# Reading a minibinder's interface, swap by swap

The starting design is a 91-residue, three-helix minibinder that lays its first helix against an HTH gntR-type domain-containing protein from Falseniella ignava.

Target: MNINSHLPIYEQLKQYFKSEIVSGNLTPGQELPSRRSIAQEFKVNPNTVQRAFKELEEEHIITTDANVPSRVTEDIQIIDALRHTLLQQAMIDFYQLIQQLNISPRTALEALNEFIQQKEEKQ

Starting binder: SAAVRRMHRRFLIFQLQNTARNAARASDEQIAEALEWFEQVARGWFEFLEEYKNSPISEEDAAESREVTRQVRRNLRLFRRLAREAARRAQ

In silico complex, binder last:
């Protein structure tokens, strides 16, 4: 059963891997665990893991050669483009939210700047 | 393997954070589905902790496990509250 009614599990896996790759927790060229071991450990249907990996490969986020484990792409430009896309999505979501809350863009910018300053001054 | 278990903990944290972030936009049906899922996750997670309570683990892995536990408990409280509110609306 889809426990996150907004997204199927294979999409959640894709977004998880994308997040780990752009953050550097999974580095360029890093070998990924097998689909089987991920399915067993995550308790997710193997076909769901295979679909997530296939779609990541089609997007060039990971690479798989015959008889070789899947790897994070070594192409830094692909990773940078992915980071930019994820940031753009966050900006779109943020803008839609402030419109729903009837918050002016100026007020939203001031609030964001203050929030960022607090985060940077935290030790 | 330790690497896959660490990846699993990070995936759980990712899922918990995303589900909590979406709570404000969730319908009553989505809240009920999320609570059912959180209860399943919690049950599985605490069974896992019990199964491996005597296994040696690094302090880093222990800290991540405590963070997963903290987020599971926090989200159960949130979604149980949201589900009770939804039930009152459905009377």

The binder's V4, M7, F11 and F14 pack against a target surface that includes L13, Y16, F17, P33 and F42. Alongside them, binder H8 hydrogen-bonds to the backbone of target E41, and binder Q15 to target Q12. All structures and outcomes here are computed, with nothing measured at the bench.

## Q15R/Y52H

Problem: How does Q15R/Y52H affect the predicted favourability of binding?

Solution: It goes down. Arginine keeps the hydrogen bond to target Q12, and H52 only grazes target E41. Binder H8, however, loses its bond to the E41 backbone, which may explain the decline. The starting design remains the current lead.

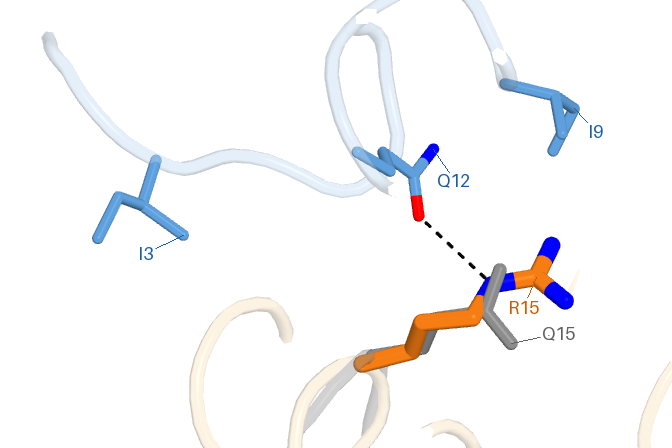
Q15R beside target I3, I9 and Q12, with the old side chain gray, the new one orange and target residues blue. In every panel, a dashed line is a polar contact in that particular model; some don't hold up in repeat predictions, and the text doesn't count them.

## M7R/E36K

Problem: Would dropping M7R/E36K from the panel mean missing a better binder?

Solution: No, predicted binding declines sharply, and no reliable pose emerges. M7 nestles among target Y16, F17, P33 and F42, whereas binder E36 has no lasting contact. Putting a charge into that greasy pocket is the likelier cause.

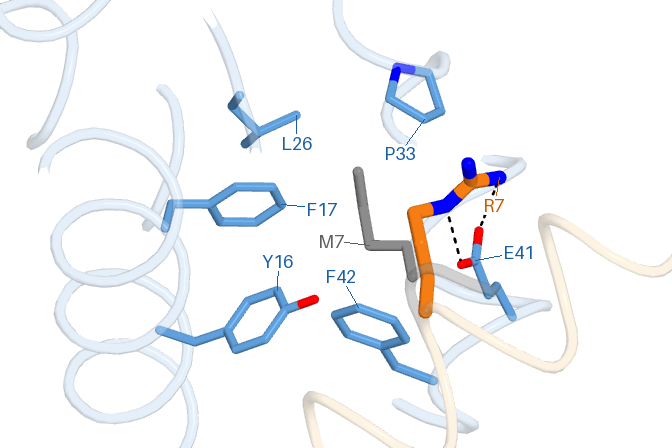
M7R among target Y16, F17, P33 and F42.

## T19D/N22D

Problem: Determine whether predicted binding rises after T19D/N22D.

Solution: Yes, it rises. Both original residues merely brush target N4. D19 now packs against target N2 and I3 and hydrogen-bonds to the N4 backbone, while D22 stays peripheral. Aspartate is a good hydrogen-bond acceptor and may help secure the target's N-terminal stretch. This variant becomes the current lead.

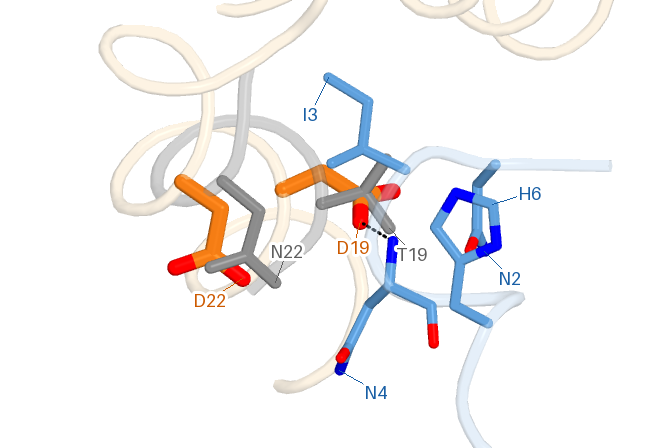
T19D/N22D beside target N2, I3, N4 and H6.

## Q30S/F79M

Problem: Is Q30S/F79M a stronger or weaker predicted binder than the current lead?

Solution: Much stronger. Loop residue Q30 grazes target I3 and H6, and F79 in helix 3 rests against I3, but neither replacement holds a contact. The pose shifts: binder H8 adds a hydrogen bond to target E41, W37 settles against target H6, and E51 forms a salt bridge with target K43. Binder R5 stops packing against E41, and D19 gives up I3 and the N4 backbone. The gain plausibly comes from this reseating, and both swaps carry forward into the new lead.

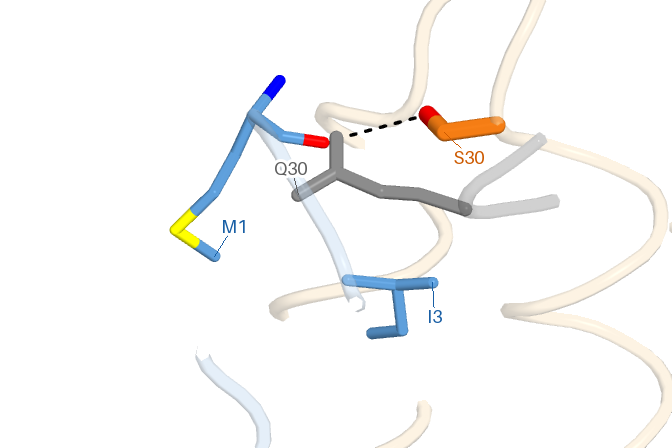
Q30S near target M1 and I3, with the old binder laid onto the new pose.

## H8Q/F48L

Problem: Would you expect H8Q/F48L to loosen the binder's hold?

Solution: Yes, the modelled hold loosens. Glutamine keeps the bond to the target E41 backbone and the packing against F42, but loses histidine's second bond and packing with E41. L48 loses a faint touch on E41, and binder Y52, which engages E41 in the current lead, lets go too. A thinner network around that glutamate probably accounts for the decline.

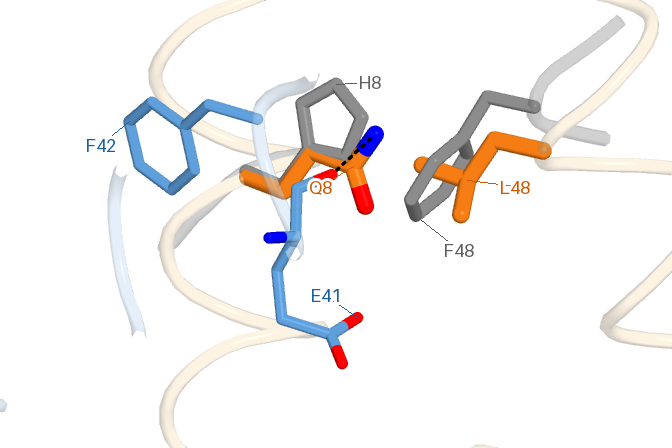
H8Q/F48L beside target E41 and F42.

## F11E/D22Q

Problem: Is F11E/D22Q likely to make the binder stickier?

Solution: No, it is predicted to be far less sticky, with no dependable pose. F11 lies against target Q12, L13, Y16 and F42, while D22 only skims target H6. Trading a ring for a carboxylate in that largely nonpolar site probably does most of the damage.

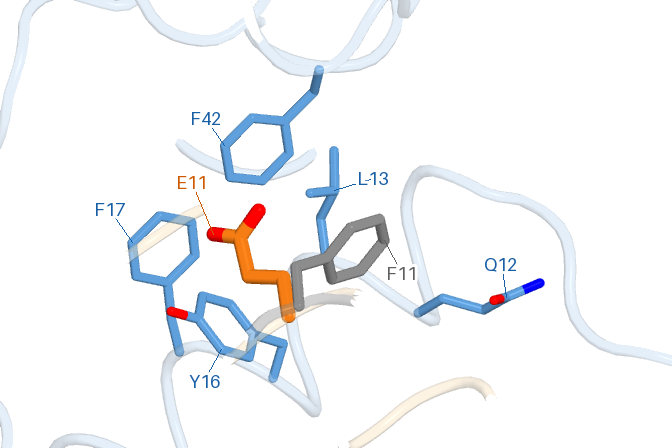
F11E among target Q12, L13, Y16 and F42, with the variant laid onto the earlier pose.

## Q15V/Y52N

Problem: What does Q15V/Y52N do to the computed favourability of binding?

Solution: It goes down steeply, and the binder's placement becomes uncertain. Valine's side chain cannot make Q15's hydrogen bond to target Q12, and asparagine may be too short to replace Y52's bond and packing with target E41. Either loss could matter.

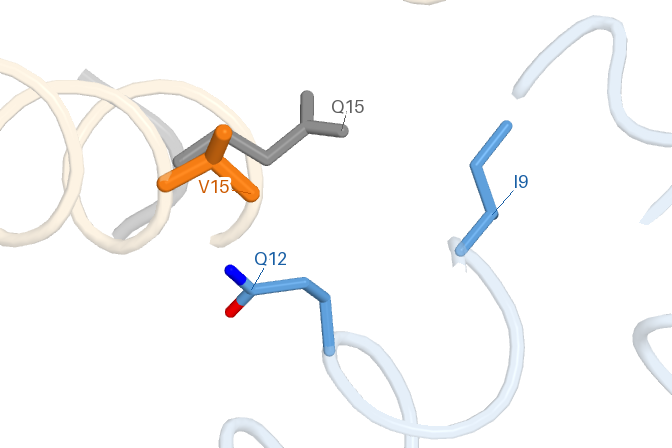
Q15V beside target I9 and Q12.

## H8F/A34T

Problem: If H8F/A34T left the panel, would a better binder be missed?

Solution: No, predicted binding is far poorer, with no settled pose. Phenylalanine offers a ring but cannot hydrogen-bond through it to target E41. Since binder A34 has no lasting contact, the result suggests that position 8 needs histidine's polar atoms as well as its shape.

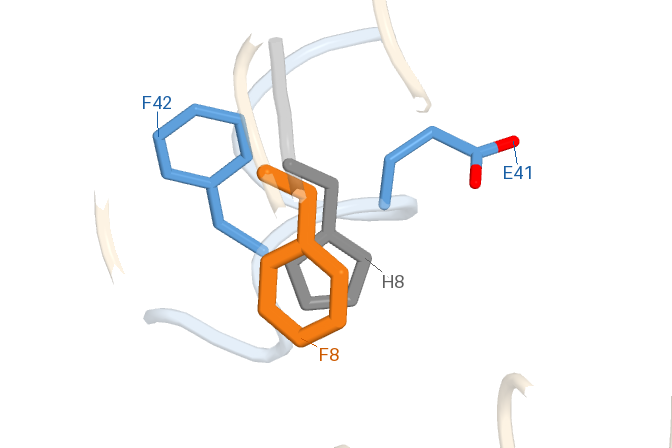
H8F beside target E41 and F42.

## R5L/D19Y

Problem: Determine whether R5L/D19Y raises predicted binding.

Solution: No, it stays about flat. Leucine, like arginine, only brushes target E41. Y19 trades D19's hydrogen bond with target H6 for bonds to Q12 and the S5 backbone, and both Y19 and binder D22 pack against S5. The exchange appears roughly even, and the current lead stands.

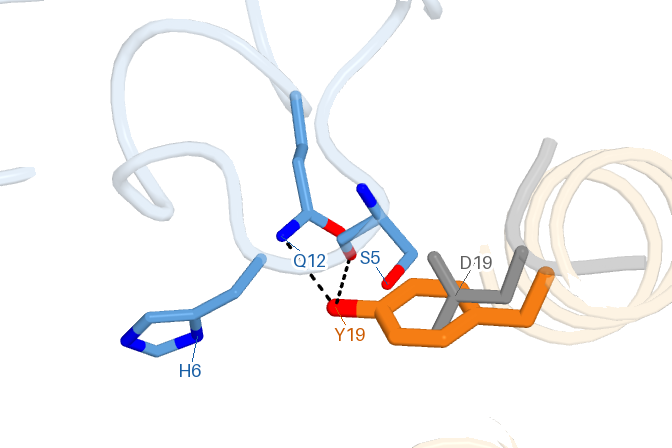
D19Y beside target S5, H6 and Q12.

## R5M/F11L

Problem: Is R5M/F11L predicted to bind more strongly or more weakly than the current lead?

Solution: Far more weakly, and without a trustworthy pose. Binder R5 hardly meets the target, and the previous variant tolerates its replacement, so suspicion falls on F11L. Leucine is hydrophobic but may lack the broad, flat face that suits target Y16 and F42.

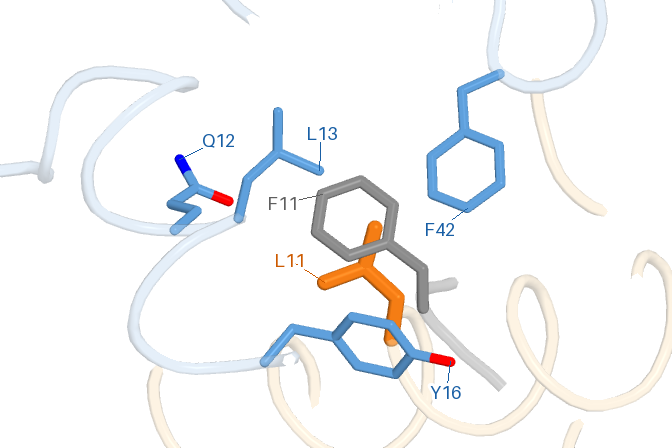
F11L among target Q12, L13, Y16 and F42, with the variant laid onto the earlier pose.

## F11Y/S27E

Problem: Would you expect F11Y/S27E to slacken the binder's grip?

Solution: Yes, the predicted grip slackens. Tyrosine keeps the packing against target L13, Y16 and F42 but loses Q12, perhaps because its hydroxyl fits awkwardly. Loop position 27 holds no contact before or after, though an indirect effect remains possible.

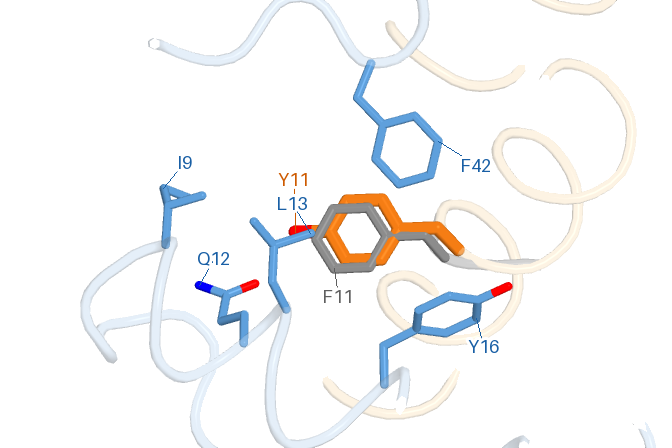
F11Y among target I9, Q12, L13, Y16 and F42.

## V4L/F11P

Problem: Is V4L/F11P likely to make the binder cling better?

Solution: No, it is expected to cling far less well, and no convincing pose appears. Proline removes F11's ring and tends to break a helix in mid-course. Leucine may also disturb V4's fit against target P33, S37 and E41, but its share cannot be separated.

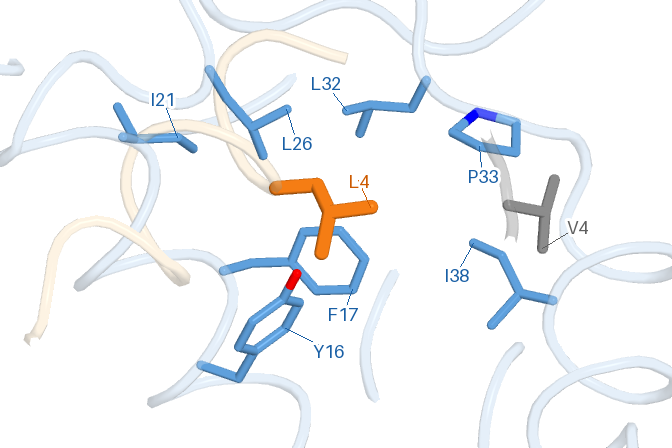
V4L with target Y16, F17, P33 and I38, the variant laid onto the earlier pose.

## A26I/E33N

Problem: How is the modelled favourability of binding affected by A26I/E33N?

Solution: It drops a long way. Neither loop residue A26 nor E33 in helix 2 holds the target, I26 adds no contact, and N33 just grazes target H6. The contacts do not explain this result.

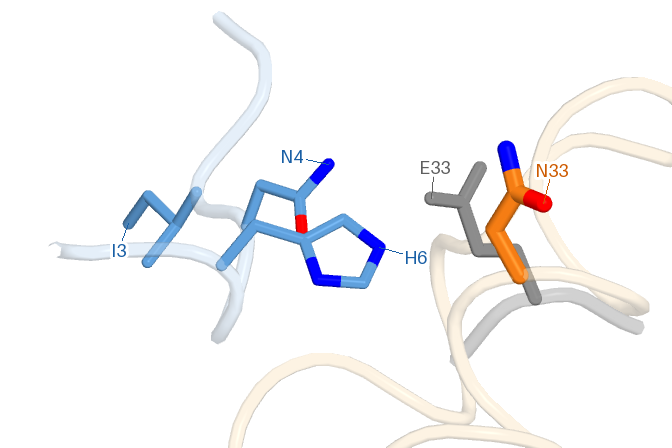
E33N near target I3, N4 and H6.

## V4I/S27D

Problem: Would setting V4I/S27D aside mean overlooking a better binder?

Solution: No, predicted binding declines heavily. Isoleucine keeps valine's partners, target P33, S37 and E41, and position 27 stays clear. Yet binder H8 loses one bond to target E41, F11 loses target Q12, and F14 loses target S19. Extra bulk at position 4 may nudge the helix, or the acidic loop swap may act indirectly.

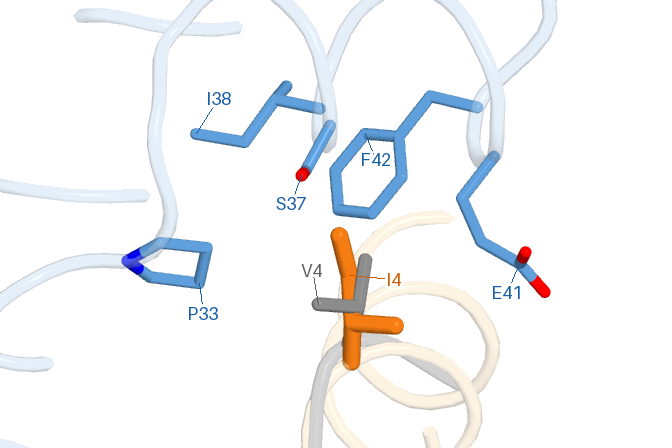
V4I beside target P33, S37, I38, E41 and F42.

## R25H/E33L

Problem: Determine whether computed binding improves with R25H/E33L.

Solution: No, it stays roughly level. Histidine, like arginine, only skims target L97, and leucine at position 33 makes no lasting contact. Both positions seem too peripheral for these swaps to matter, and neither is kept.

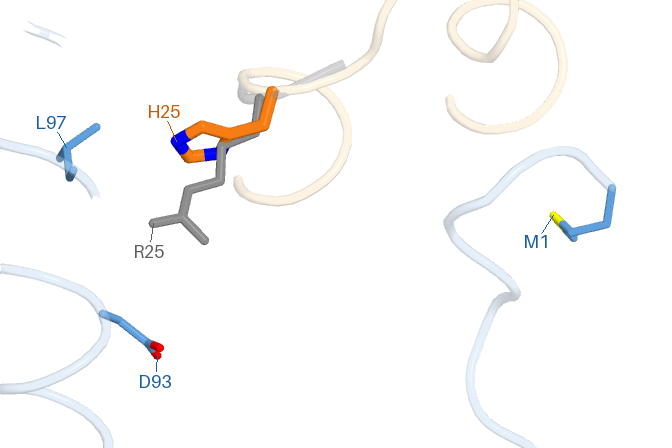
R25H near target M1, D93 and L97.

## R25Q/E33I

Problem: Is R25Q/E33I a stronger or weaker predicted binder than the current lead?

Solution: Neither, it is about on par. Q25 loses the faint touch on target L97, and I33 gains an equally faint one on target N4. The current lead is unchanged.

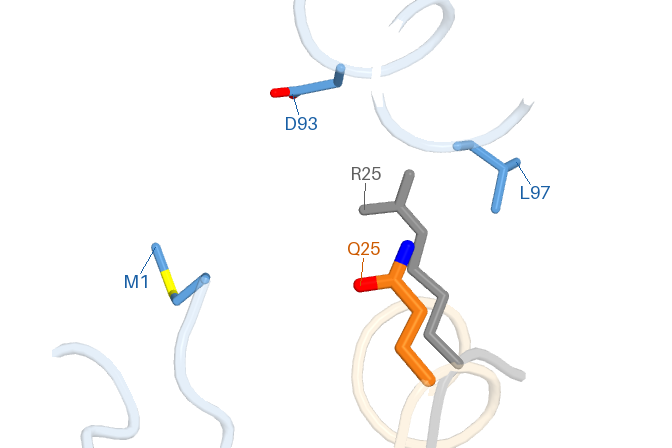
R25Q near target M1, D93 and L97.

## What the target wants

The best design overall is T19D/N22D/Q30S/F79M, with a confidently modelled interface and far better predicted binding than the start.

Final binder: SAAVRRMHRRFLIFQLQNDARDAARASDESIAEALEWFEQVARGWFEFLEEYKNSPISEEDAAESREVTRQVRRNLRLMRRLAREAARRAQ

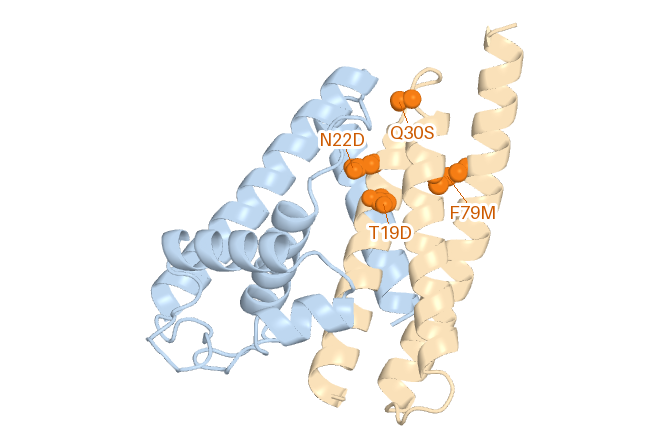
The final complex, with the target pale blue, the binder pale orange and side chains that differ from the start as orange spheres.

The predictions favor a nonpolar stripe along the binder's first helix: compact V4 against target P33, flexible M7 among target Y16, F17 and F42, aromatic F11 against target L13, Y16 and F42, and F14 beside target Y16. Every variant that replaces F11 fares worse, with the one keeping a ring suffering least.

Around that stripe, they favor well-placed polar partners: binder H8 and Y52 for target E41, Q15 for target Q12, D19 for target H6, R10 for target E20 and E51 for target K43. Binder W37 adds packing against target H6. Positions 5, 19 and 25 appear to allow some variety.

They argue against charge at positions 7 and 11, proline in the contact helix, extra bulk at position 4 and loss of the hydrogen bonds to target E41. Because every swap comes paired, these preferences are inferences. Residues with little target contact also deserve care, since changing them can accompany large shifts in predicted binding.